# Shaping a minibinder for a fungal phytanoyl-CoA dioxygenase

Target, phytanoyl-CoA dioxygenase from Fusarium oxysporum: MSTAVAIDDVSHYFDEHGFLYRPLKRVGTMVQNLYDDERLRDPTANFDFFKPILESDPVLRKLLEGYPVTVLEINWPWGKFDEYYCWGRSSPFVFKPSLAIYVLAPGSKATCCDRSHKREVKGLSRHPNGTLPLSNESMEPYEKKDIESEFGGVLCVHPLLGHRMPNGVSKFFTVRKK

Starting minibinder, 68 residues: SEEEELEELKELFVKIAYSVFLEVKANGKDVYAEEMDEKFIKVYAKINMAETADDLKEVIELLKEILS

The target site includes a charged loop from Glu38 to Pro43, a strand from Val71 to Asn75, a patch from Trp87 to Phe93, and a loop from Arg126 to Gly130. The binder faces it with two helices and their connecting loop.

All structures and binding effects here are computed, and none is measured experimentally. Every replacement is in the binder, and each variant is made from the current lead, initially the starting design.

## 1. Positions 18 and 48

What follows from changing tyrosine 18 to glutamine and asparagine 48 to glycine?

Prediction: Computed binding goes down. In the current lead, Tyr18 on the first helix rests against target Arg41, Asp42 and Pro43, while Asn48 on the second grazes target Leu72 and Ile74. The variant cannot be placed reliably, so lost ring packing and a glycine-loosened helix are only possible causes.

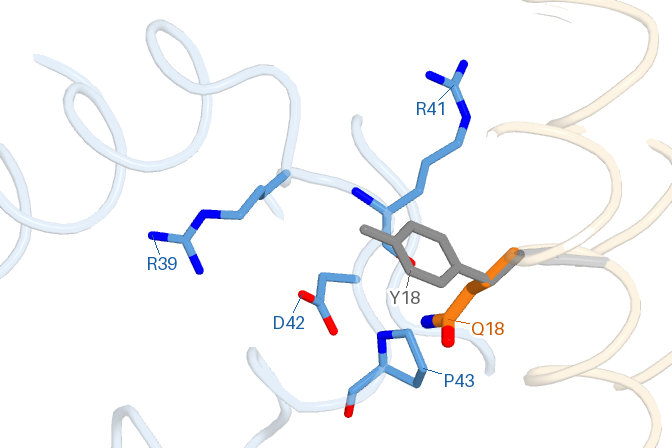
Tyrosine 18 to glutamine, overlaid on the earlier pose, with the old side chain gray, the new orange, and target Arg39, Arg41, Asp42 and Pro43 blue. Here and below, any dashes link polar atoms that lie close in one sampled model; a bond that most other predictions lack is treated as absent in the text.

## 2. Positions 18 and 37

What about tyrosine 18 to arginine with aspartate 37 to tryptophan?

Prediction: The variant ranks far worse. Its pose is uncertain, but it gives up both the Tyr18 ring and the second-helix acid that pairs with target Arg41. The new arginine might also repel that residue.

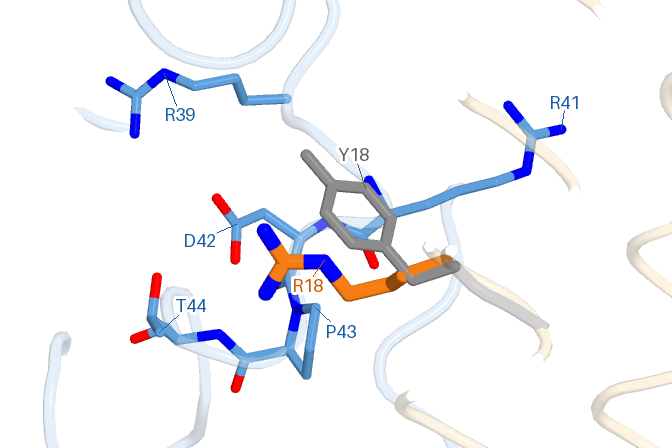
Tyrosine 18 to arginine, overlaid on the earlier pose near target Arg41, Asp42 and Pro43.

## 3. Positions 7, 14, 41 and 48

How do glutamate 7 to leucine, valine 14 to glutamine, isoleucine 41 to aspartate and asparagine 48 to phenylalanine fare together?

Prediction: Predicted affinity increases, making this the current lead. On the first helix, Leu7 gains contact with target Val71, and Gln14 hydrogen-bonds to the target backbone at Glu73 and Asn75, whereas valine only skimmed Pro43. Binder position 41 trades packing against target Trp76, Trp78 and Asn129 for a salt bridge to Arg41.

The binder's Phe48 ring lies against target Leu72, Ile74, Trp87, Ser90 and Gly130, a largely nonpolar surface that plausibly suits it. No replacement can take sole credit.

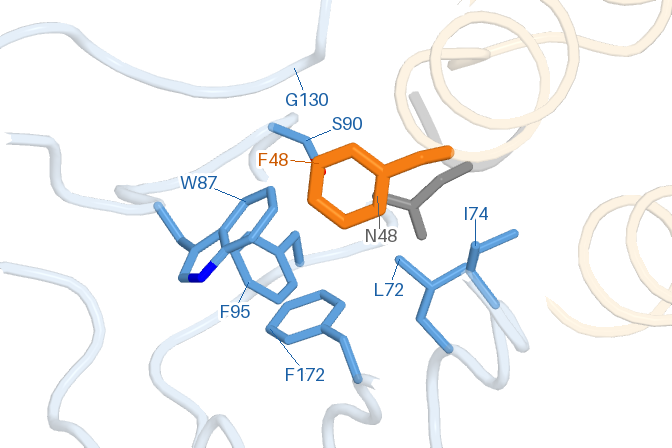
Asparagine 48 to phenylalanine among target Leu72, Ile74, Trp87, Ser90 and Gly130.

## 4. Position 42

Does reversing a charge, lysine 42 to glutamate, matter?

Prediction: Computed binding is essentially unchanged, and the current lead stays. Neither side chain holds a steady target contact from this second-helix position, which probably explains the indifference.

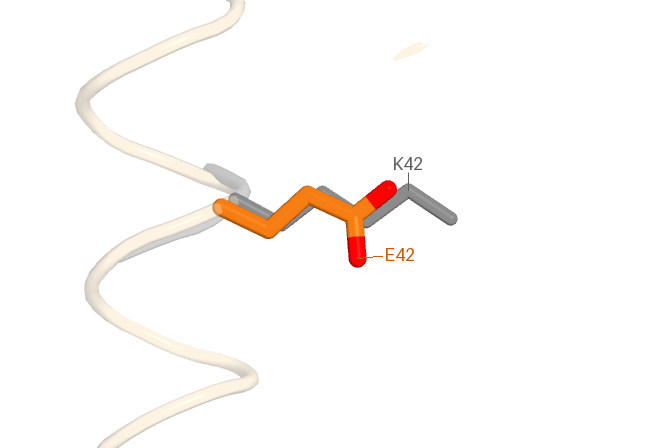
Lysine 42 to glutamate, with no target residue near enough to draw.

## 5. Position 49

What does methionine 49 to glutamate do?

Prediction: The variant ranks about the same and is not adopted. From the second helix, methionine meets target Arg126 and Gly130. Glutamate keeps only the Arg126 packing and forms no salt bridge, despite the opposite charges.

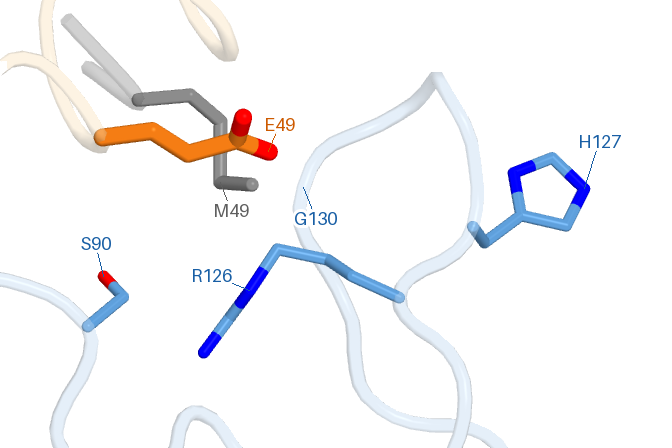
Methionine 49 to glutamate beside target Arg126 and Gly130.

## 6. Positions 10 and 48

How does the design respond to lysine 10 to arginine with phenylalanine 48 to isoleucine?

Prediction: Predicted binding is weaker. Binder Ile48 retains only target Ile74 from the ring's broad footprint, and first-helix position 10 leaves target Leu72 for a glancing contact with Pro92. Thinner nonpolar packing at either position could be responsible.

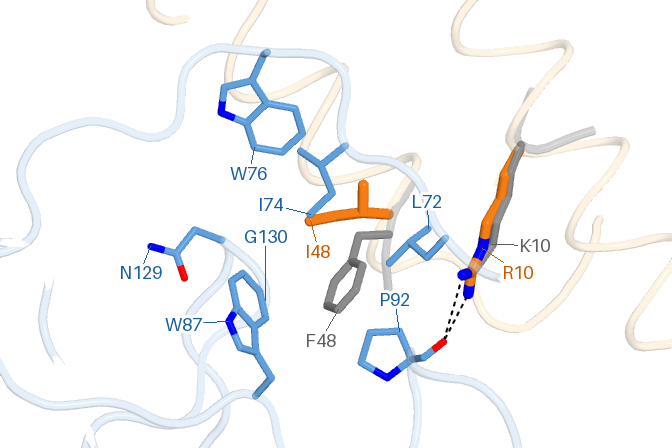
Phenylalanine 48 to isoleucine and lysine 10 to arginine, with target Leu72, Ile74, Trp87 and Pro92.

## 7. Positions 3, 15, 37 and 45

What comes of glutamate 3 to aspartate, lysine 15 to alanine, aspartate 37 to histidine and alanine 45 to proline?

Prediction: The set is predicted to impair binding. Binder positions 3 and 37 lose their salt bridges to target Arg176 and Arg41, respectively, and Ala15 scarcely reaches target Pro43. Binder Pro45 still meets target Trp76 and Asn129, although proline may strain the second helix.

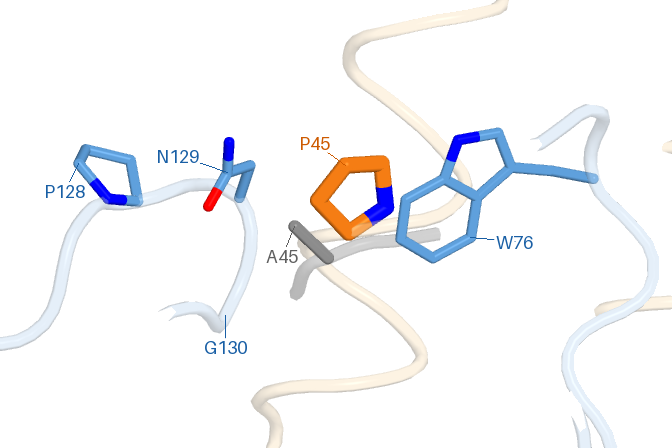
Alanine 45 to proline near target Trp76 and Asn129.

## 8. Positions 18 and 25

Where do tyrosine 18 to glutamate and lysine 25 to arginine take the design?

Prediction: Predicted affinity decreases. Binder Glu18 keeps target Pro43 but loses Arg41 and Asp42, suggesting that an acid cannot stand in for the ring. Further along the first helix, position 25 switches its salt bridge from target Glu38 to Asp42.

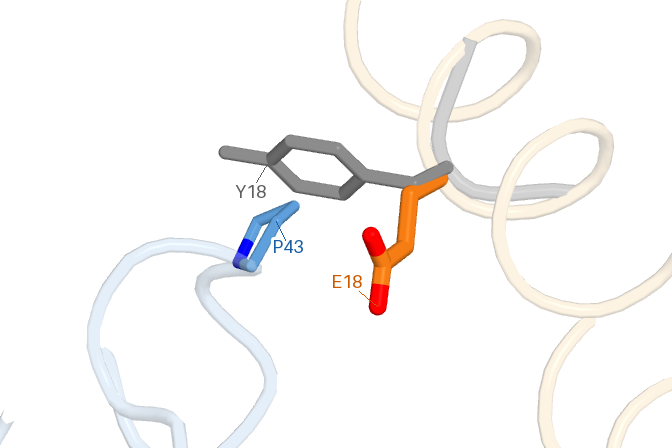
Tyrosine 18 to glutamate near target Pro43, with the old binder overlaid on the new pose.

## 9. Positions 14 and 45

What is the effect of glutamine 14 to proline with alanine 45 to glycine?

Prediction: This pair ranks worse. Binder Pro14 still touches target Ile74 but cannot donate glutamine's hydrogen bonds to the strand. Binder Gly45 only brushes target Trp76 and Asn129, where alanine nestled. Both new residues also tend to destabilize helices.

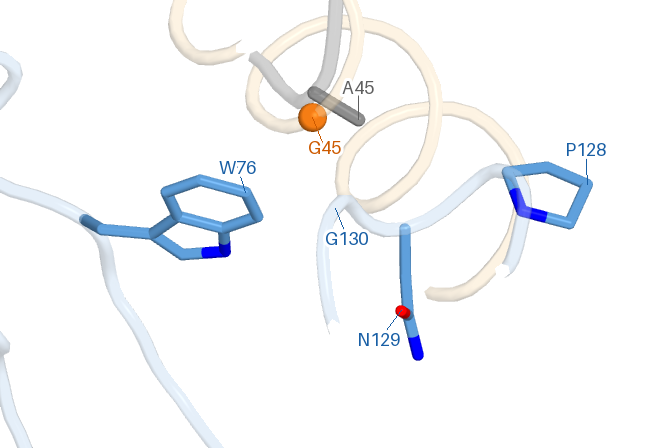
Alanine 45 to glycine beside target Trp76, Pro128, Asn129 and Gly130.

## 10. Positions 37 and 42

What happens with aspartate 37 to asparagine plus lysine 42 to glutamate?

Prediction: Computed binding goes up, and this becomes the current lead. Binder Asn37 hydrogen-bonds to target Arg41 in place of a salt bridge, and binder Asp41 loses its bridge there too. Glu42 has no steady contact and was neutral alone, so Asn37 is the likelier cause. The contacts do not explain why giving up salt bridges helps.

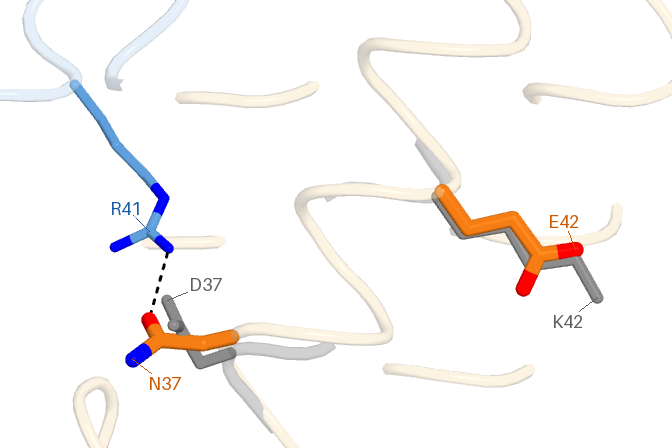
Aspartate 37 to asparagine and lysine 42 to glutamate, with target Arg41.

## 11. Positions 18 and 37

How does tyrosine 18 to asparagine combine with asparagine 37 to tyrosine?

Prediction: Predicted binding is far weaker. Binder Asn18 retains only target Pro43, while Tyr37 leans against target Arg41 and makes a backbone hydrogen bond with it. The pose shifts, creating contacts near the binder's N terminus but breaking Glu3's bridge to target Arg176 and Gln14's bond to target Asn75.

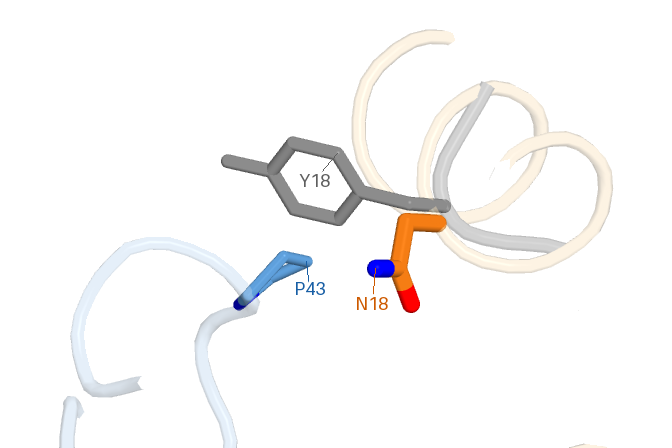
Tyrosine 18 to asparagine near target Pro43, with the old binder overlaid on the new pose.

## 12. Positions 18, 31, 40 and 51

What results from tyrosine 18 to methionine, valine 31 to leucine, phenylalanine 40 to arginine and glutamate 51 to glutamine?

Prediction: Computed binding goes down sharply, and no dependable pose emerges. In the current lead, Tyr18 and Phe40 both lie against target Arg41, Val31 grazes it, and Glu51 meets target Pro92. Removing both rings while adding positive charge near that arginine is a plausible cause.

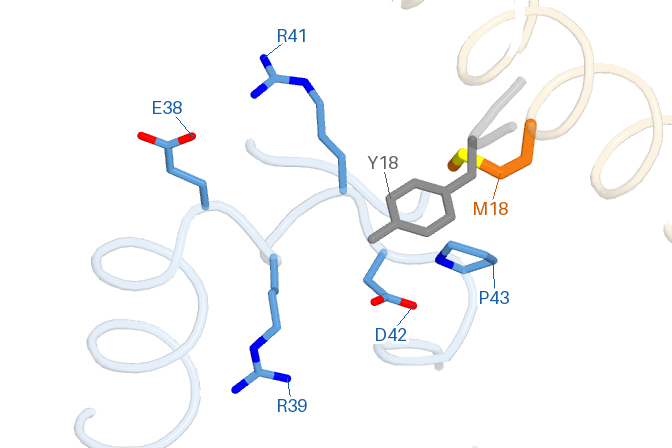
Tyrosine 18 to methionine with target Arg41, Asp42 and Pro43.

## 13. Position 21

What does phenylalanine 21 to asparagine bring?

Prediction: Predicted binding is far stronger, and the variant becomes the current lead. Phenylalanine on the first helix simply rested against target Arg41, whereas asparagine keeps contact and adds a hydrogen bond. The binder's loop engages too: the Val31 backbone bonds to target Arg41, and Tyr32 bonds to the backbone of target Leu40. The smaller side chain may let that loop settle closer.

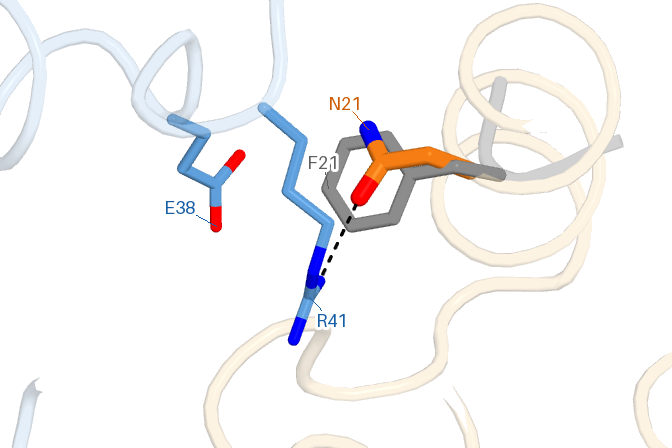
Phenylalanine 21 to asparagine beside target Glu38 and Arg41.

## 14. Positions 6 and 15

How do leucine 6 to phenylalanine and lysine 15 to methionine perform?

Prediction: Predicted affinity decreases steeply. On the current lead's first helix, Leu6 sits against target Phe93 and Lys15 lightly touches target Pro43. The variant has no trustworthy pose, so contacts cannot explain the drop.

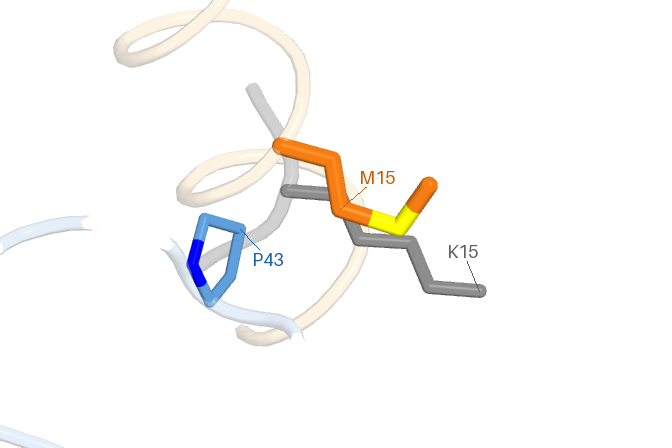
Lysine 15 to methionine near target Pro43.

## 15. Positions 14 and 32

What about glutamine 14 to asparagine with tyrosine 32 to isoleucine?

Prediction: Together they are predicted to impair binding severely. The binder's shorter Asn14 loses the hydrogen bond to target Glu73. In the binder's loop, Ile32 finds no steady partner, whereas tyrosine bonded to the target backbone at Tyr35 and Leu40 and lay against both and Glu38. Binder Asn21 also loses its bond to target Arg41.

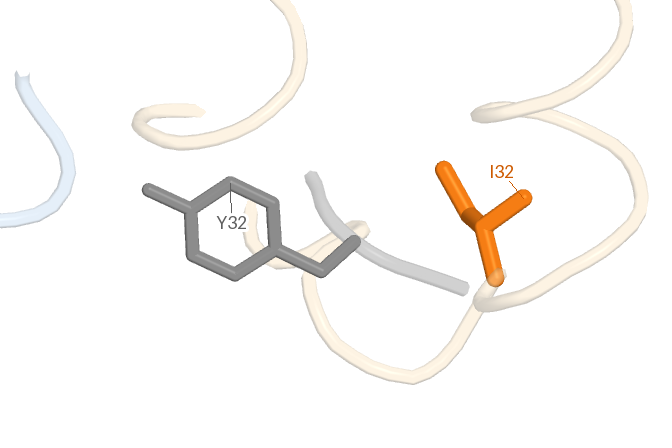
Tyrosine 32 to isoleucine, with the old binder overlaid on the new pose and no target residue near enough to draw.

## What the predictions favor

The best design is variant 13, which ranks far better than the start: SEEEELLELKELFQKIAYSVNLEVKANGKDVYAEEMNEKFDEVYAKIFMAETADDLKEVIELLKEILS

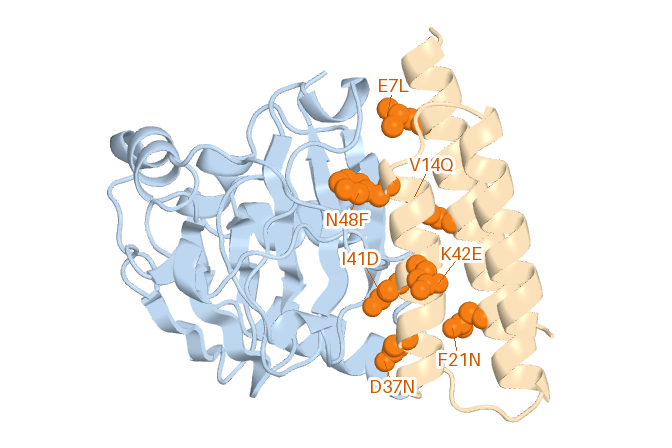
The final complex, with the target pale blue, the binder pale orange, and side chains that differ from the start as orange spheres.

This binder carries forward Leu7, Gln14, Asn21, Asn37, Asp41, Glu42 and Phe48, and its modelled interface is confident.

The predictions favor surrounding target Arg41 with neutral amides at binder positions 21 and 37, alongside the rings of Tyr18, Phe40 and Tyr44. Asn21 has the clearest support, being tested alone. They also favor side chains able to hydrogen-bond to the target backbone, as binder Gln14 and Tyr32 do. Nonpolar binder residues Leu6, Leu7 and Phe48 cover target Phe93, Val71 and Trp87, respectively, while binder Glu3 pairs with target Arg176. Binder positions 42 and 49 tolerate glutamate.

The predictions argue against removing the binder's rings at 18, 32, 40 or 48, shortening Gln14, placing bulky residues at 37, or putting proline or glycine into the helices, although each warning rests on combined replacements.